# Swapping side chains in a minibinder against prophage pi2 protein 38

The target is prophage pi2 protein 38 from Carnobacteriaceae, or possibly one domain of it.

Target sequence: MSKKKLIFDTVKSLGIEISYNQSTSDTLPKIVYSFVSSRSTRLSNKKHDKHVRYQLMYYAQQALDVETDVNLLAIENALEEAGLLTTDWMEISDIDSDSELGYFDYLIEVI

Starting binder: KSRRARRIIKRMRRLYRRYKRELGEDAEEFEEDLEALEAMEDPNEVERMYRQIARKYMLKVKAKQ

Computed backbone of the complex, before any changes:
């Protein structure tokens, strides 16, 4: 199973809206995920071990605590249980300024 | 320009102001990427580019910490 499909299926199973490359809904919370990079190792003049990286942007209606939020933790845990490696959640939002814009965003990468 | 695109561009400007000082030399490149984003019309392309730019500069911010 491709990493792209595994990410989608894993997040979908949690009941969280997810789409690839572009947002298809104004509903929050939602995830939009994208391909970042690919690296292959060569062994004996053949490609070996493809290392692909994806980013997931989680969009929330309210500011979240990345250490305790139930959905953020569930996403991280489910991806790891599926055999994927994750980075730590990164808060992109400025809580004081972004309340006027109506959403907050958080980024995690999957290796 | 659509409302969605304007909101995303506004958010990117706030991100730039927040991290401009920490970025140091990289702030000029961020400003150039922001100007390119501001010139885009298609909200789907603006969203895609926003995520690329946000990743790029947040990784640079973390590398300086």
């Amino acid at each position: 199973m491709s990493k792209k499909k595994l990410i989608f299926d894993t997040v979908k199973s949690l009941g969280i809206e997810i789409s690839y490359n572009q947002s298809t809904s104004d509903t929050l919370p939602k995830i939009v995920y994208s391909f970042v990079s690919s690296r292959s190792t060569r062994l004996s003049n053949k490609k070996h071990d493809k290392h692909v990286r994806y980013q997931l942007m989680y969009y929330a209606q309210q500011a979240l605590d990345v250490e305790t939020d139930v959905n953020l933790l569930a996403i991280e845990n489910a991806l790891e249980e599926a055999g994927l490696l994750t980075t730590d959640w990164m808060e992109i939002s400025d809580i004081d300024s972004d309340s006027e814009l109506g959403y907050f965003d958080y980024l995690i990468e999957v290796i | 320009k659509s409302r969605r695109a304007r909101r995303i561009i506004k958010r990117m400007r706030r991100l730039y102001r927040r991290y401009k000082r920490e970025l140091g030399e990289d702030a000029e490149e961020f400003e150039e990427d922001l100007e390119a984003l501001e010139a885009m019309e298609d909200p789907n392309e603006v969203e895609r580019m926003y995520r690329q730019i946000a990743r790029k500069y947040m990784l640079k911010v973390k590398a300086k910490q």

All structures here are modeled, and every effect on binding is predicted from them rather than measured.

## 1. p.Phe30Met

What happens when flexible methionine replaces the aromatic ring in the binder's second helix? Predicted binding is essentially unchanged. Neither side chain keeps in touch with the target, so the starting binder remains the running best.

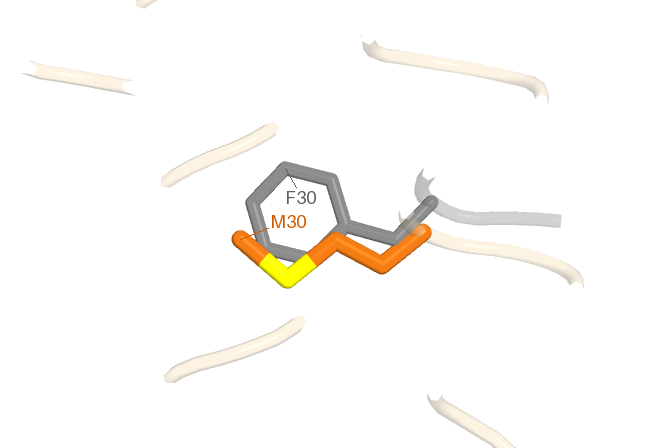
The site of p.Phe30Met, with the old side chain gray and the new one orange; target residues, blue in the close-ups, are too distant to appear here. Dashes in these pictures mark polar contacts in a single prediction; a bond that most other predictions lack is treated as absent in the text.

## 2. p.Lys62Glu

How does the binder respond to a charge reversal late in its third helix? The result is a predicted loss. Lys62 rests against the target's Met90, whereas the glutamate design cannot be placed reliably. Glutamate's shorter chain may cover methionine less well, and its charge may suit this acidic loop poorly. Lysine stays.

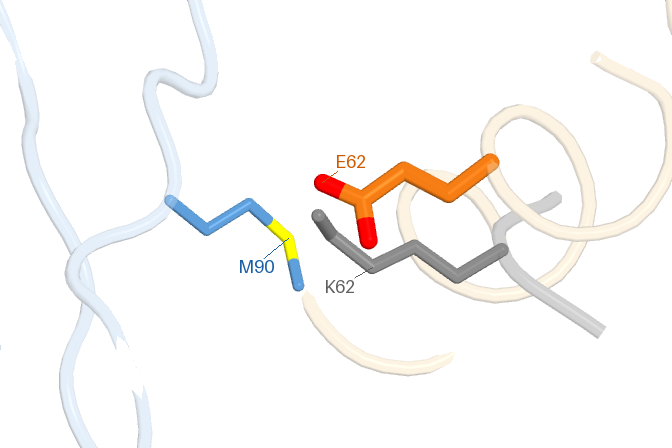
The p.Lys62Glu swap beside the target's Met90.

## 3. p.Met12Ala

What does trimming a methionine in the binder's first helix do? By the model, this design is more likely to bind. Neither residue has a lasting target contact, so the contacts offer no explanation. Ala12 enters the running best.

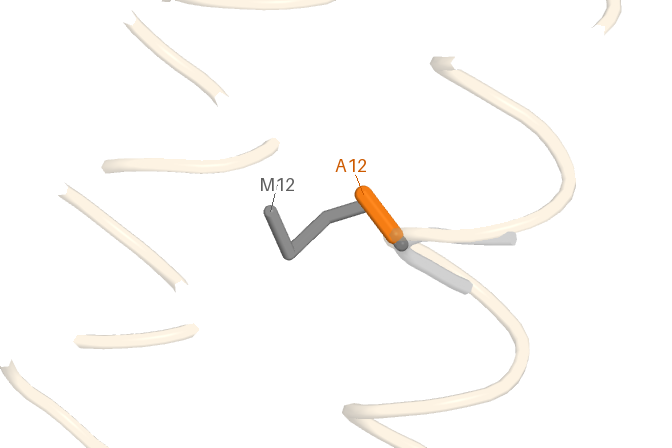
The site of p.Met12Ala, with no target residue close enough to show.

## 4. p.Tyr19His

How does a smaller ring fare farther along that helix? It brings a large predicted gain. Neither ring engages the target steadily, so the effect is probably indirect.

Elsewhere, binder Arg11 gains a hydrogen bond to target Tyr103, and binder Arg55 settles against target Gln55. Binder Arg14 loses its salt bridge to target Asp98, and binder Asn44 its hydrogen bond to target Gln22. His19 joins Ala12 in the running best.

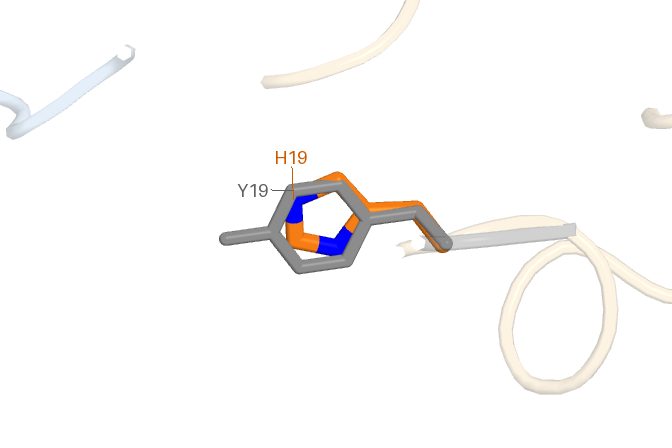
The site of p.Tyr19His, with no target residue near enough to draw.

## 5. p.Val46Ile

Does an extra carbon at this spot in the binder's third helix matter? The model finds little difference. Neither valine nor isoleucine holds a target contact, and the running best keeps Val46.

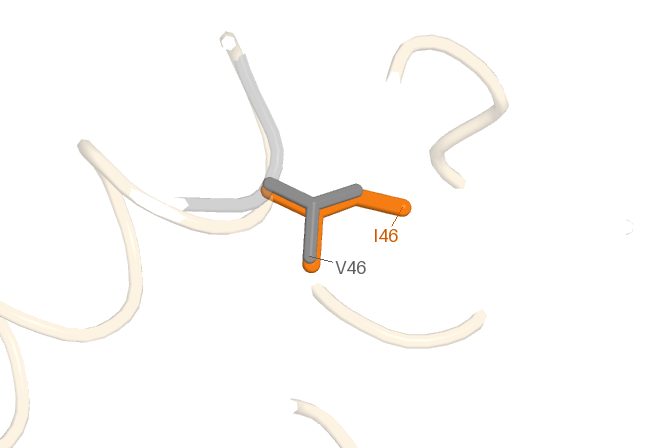
The site of p.Val46Ile, without nearby target residues.

## 6. p.His19Phe

What follows when the binder's His19 becomes phenylalanine? The model makes this design much less likely to bind. The position still has no stable target contact, but the Arg11 and Arg55 contacts gained in design 4 disappear, as does the salt bridge from binder Arg18 to target Asp94. Some new packing appears elsewhere.

Histidine outperforms both tyrosine and phenylalanine, so a smaller polar ring may help the binder arrange its helices. His19 is retained.

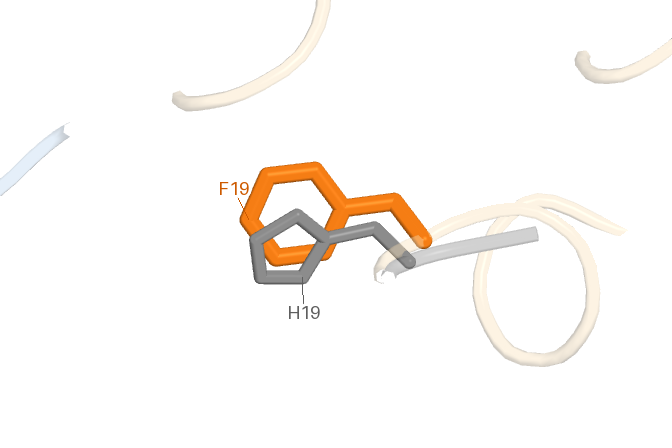
The site of p.His19Phe, with no target residue in drawing range.

## 7. p.Gln52Lys

What comes of adding a positive charge midway along the binder's third helix? A predicted gain follows. Gln52 has no persistent target contact, and Lys52 only grazes the target's Gln55. Meanwhile, binder Arg48 comes to rest on target Asn21, and binder Met58 on target Met90. The benefit may lie in this neighboring packing or in attraction to a generally acidic target. Lys52 is carried forward with Ala12 and His19.

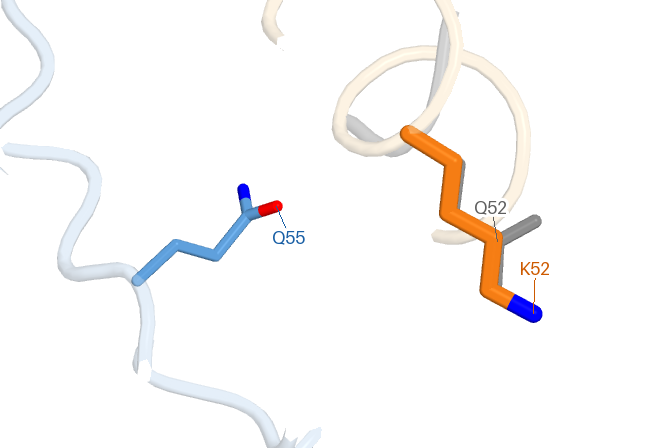
The p.Gln52Lys swap near the target's Gln55.

## 8. p.Arg51Asn

How does short, polar asparagine compare with arginine at the binder's neighboring position? The predicted loss is large. Arg51 lies against the target's Val32 and Met57, and hydrogen-bonds to Tyr59 and the backbone of Asn21.

Asn51 keeps the Tyr59 bond and adds a backbone hydrogen bond with target Gln55, but gives up the packing and the Asn21 bond. It seems too short to cover these nonpolar strand residues. Arg51 stays.

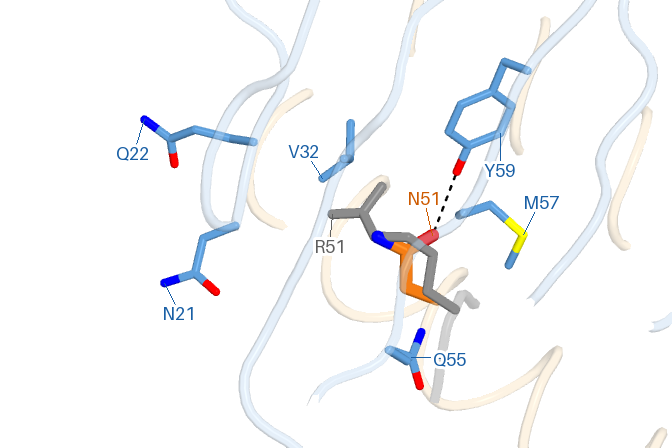
The p.Arg51Asn swap among target residues including Asn21, Val32, Gln55, Met57 and Tyr59.

## 9. p.Arg11Tyr

What if tyrosine replaces Arg11 in the binder's first helix? Binding becomes much less likely, by the model. On the target, Arg11 forms salt bridges with Asp98 and Asp105, hydrogen-bonds to Ser93 and the Tyr103 backbone, and nestles against Leu101 and Tyr103.

Tyr11 still reaches Ser93, Leu101 and Asp105, but loses the salt bridges and the hold on Tyr103. Neutral hydrogen bonds appear to be a poor substitute for positive charge here. The swap is dropped.

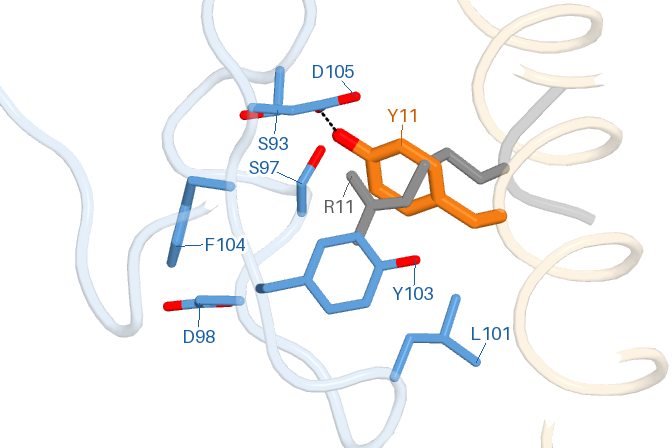
The p.Arg11Tyr swap with target residues including Ser93, Asp98, Leu101, Tyr103 and Asp105.

## 10. p.Arg48Phe

How does an aromatic ring do at position 48 of the binder's third helix? It produces a large predicted loss. Arg48 leans on the target's Asn21 and hydrogen-bonds to Gln22. Phe48 keeps the packing but has no polar group for that bond, which may matter against this polar loop. Binder Arg18 also loses contacts with target Ile92 and Asp94. The running best keeps Arg48.

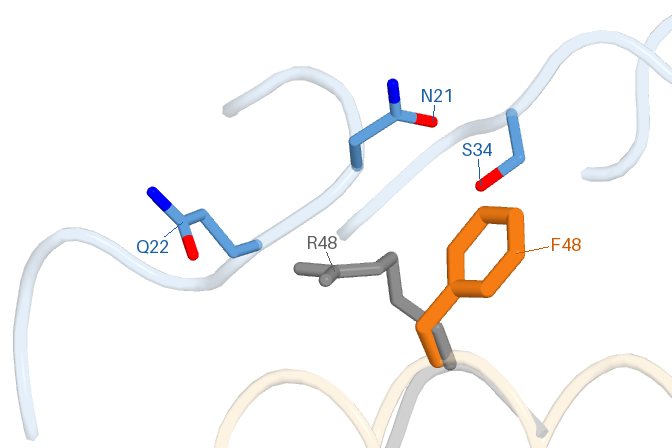
The p.Arg48Phe swap beside the target's Asn21, Gln22 and Ser34.

## 11. p.Arg11Glu

What does reversing the charge at binder position 11 do? This design is far less likely to bind, by the model. No dependable binding arrangement emerges, so its contacts cannot be read. A negative side chain would plausibly repel the target's Asp98 and Asp105, which arginine pairs with. The swap is set aside.

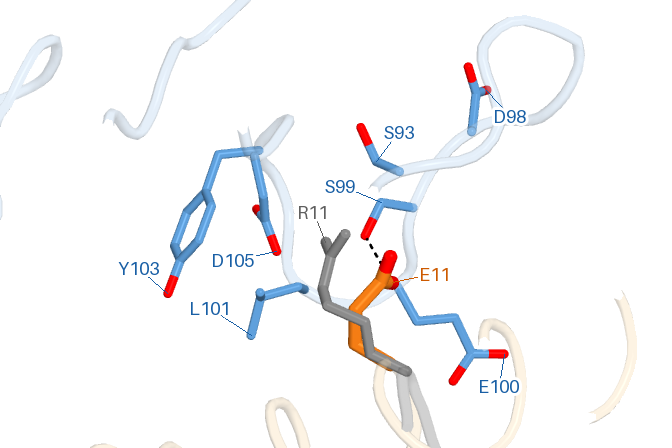
The p.Arg11Glu swap with target residues including Asp98, Glu100, Leu101 and Asp105.

## 12. p.Arg51Met

How does a long, nonpolar side chain serve at binder position 51? The outcome is a predicted loss, milder than with asparagine. Met51 preserves packing on the target's Val32 and Met57, extends it to Tyr33 and Gln55, and makes a backbone hydrogen bond with Gln55. The bonds to Asn21 and Tyr59 vanish.

Together, the swaps here suggest that packing matters most, with arginine's polar tip adding something more. Arg51 remains.

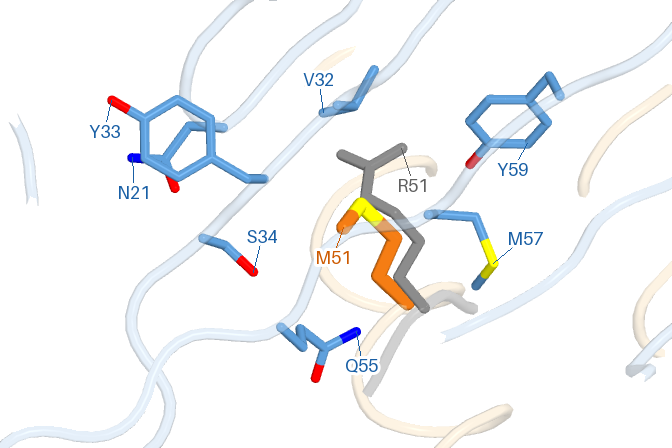
The p.Arg51Met swap among target residues including Asn21, Val32, Tyr33, Gln55, Met57 and Tyr59.

## 13. p.Arg11Ala

What happens when the binder's Arg11 is cut back to alanine? The model predicts a large loss. It cannot settle on a trustworthy complex, and a methyl group could hardly replace arginine's salt bridges, hydrogen bonds and packing. Since alanine adds no repelling charge, this result and the tyrosine design suggest that arginine's own interactions are needed. It stays in place.

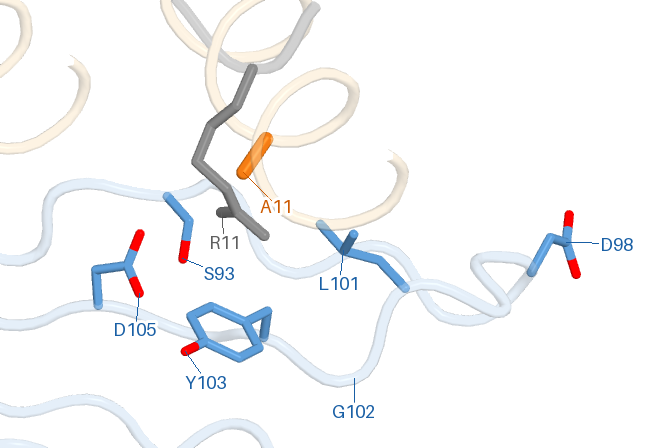
The p.Arg11Ala swap with target residues including Ser93, Asp98, Leu101, Tyr103 and Asp105.

## 14. p.Ala54Phe

What is the effect of enlarging Ala54 in the binder's third helix? A large predicted loss results. Alanine just brushes the target's Met57 and Ile92, and with phenylalanine the binder's placement becomes uncertain. Those nonpolar neighbors might suit a ring chemically, but there is probably too little room. Ala54 is kept.

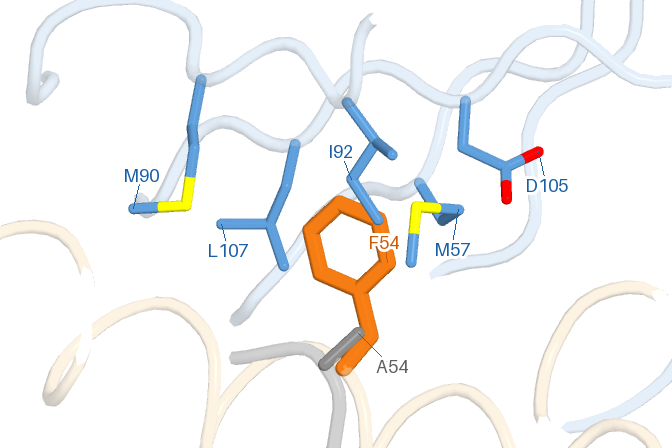
The p.Ala54Phe swap near the target's Met57, Met90, Ile92, Asp105 and Leu107.

## 15. p.Arg48Tyr

How does a ring bearing a hydroxyl fare at binder position 48? By the model, this design is much less likely to bind. Like phenylalanine, tyrosine rests on the target's Asn21 without bonding to Gln22. A hydroxyl on a rigid ring apparently cannot replace arginine's flexible reach and charged tip. The running best is unchanged.

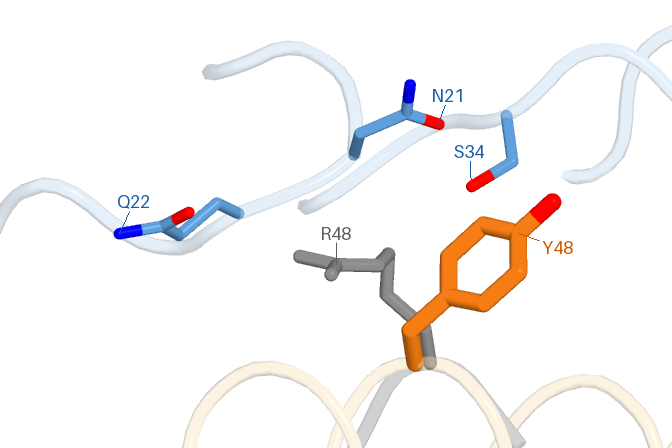
The p.Arg48Tyr swap beside the target's Asn21, Gln22 and Ser34.

## 16. p.Glu47Ser

Does exchanging the binder's Glu47 for small, neutral serine make a difference? Predicted binding holds about level. Glutamate skims the target's Ser23 and serine skims Tyr59, so neither seems to contribute much. Glu47 is left in the running best.

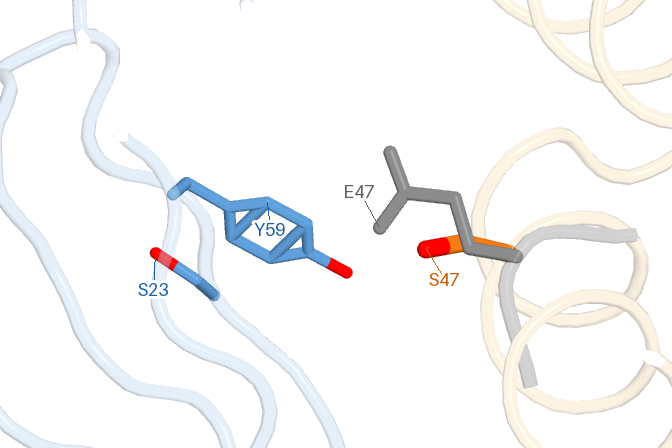
The p.Glu47Ser swap near the target's Ser23 and Tyr59.

## 17. p.Leu15Tyr

What does tyrosine do in place of leucine in the binder's first helix? The swap gives a large predicted loss. Leu15 makes a nonpolar contact with the target's Ile92, while the tyrosine design yields no reliable placement. The larger, partly polar side chain may crowd this spot. Leu15 stays.

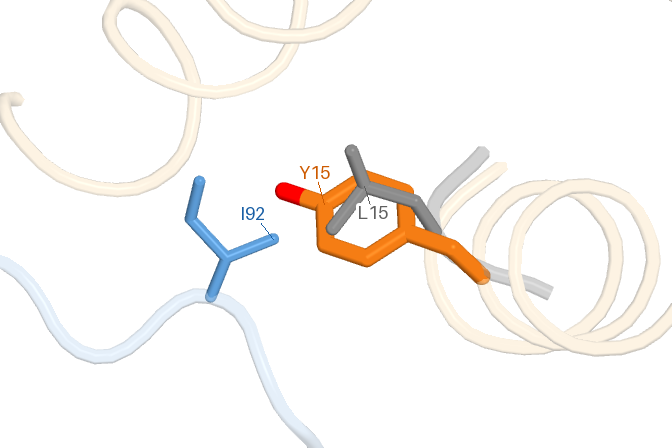
The p.Leu15Tyr swap beside the target's Ile92.

## The resulting binder

The best design overall is design 7, which combines p.Met12Ala, p.Tyr19His and p.Gln52Lys. It shows a large predicted gain over the start, and its interface is modeled with confidence. None of its swaps makes a substantial target contact directly.

Final binder: KSRRARRIIKRARRLYRRHKRELGEDAEEFEEDLEALEAMEDPNEVERMYRKIARKYMLKVKAKQ

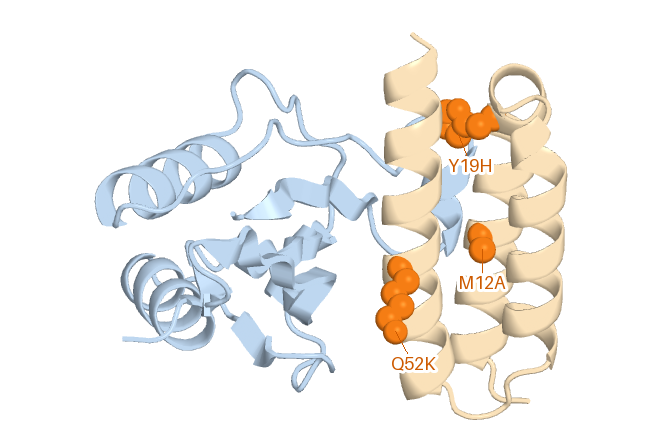
The whole final complex, with the target pale blue, the binder pale orange and the side chains that differ from the start as orange spheres.

## What this target wants from a binder

On the binder's first helix, the predictions favor long, positive side chains facing the target's acidic residues. Arg11 is the clearest case, bridging Asp98 and Asp105 while lying against Leu101 and Tyr103. Binder Lys10 and Arg14 pair with target Glu100, and Arg18 with Asp94 and Asp98, though these positions are not varied. Binder Leu15 supplies a modestly sized nonpolar partner for target Ile92.

On the third helix, they favor side chains that both pack and hydrogen-bond: Arg48 at the target's Asn21 and Gln22, and Arg51 across Val32 and Met57, bonding to Asn21 and Tyr59. They also prefer small Ala54, and Lys62 against target Met90. Untested support comes from binder Tyr50 at target Asp105, Arg55 at Glu109 and nearby strand residues, and Met58 and Leu59 at Met90.

The predictions argue against glutamate at binder positions 11 and 62, short side chains at 11 and 51, and the aromatic rings tried at 11, 15, 48 and 54. Away from the main contacts, they favor Ala12, His19 and Lys52, while positions 30, 46 and 47 tolerate the swaps tried.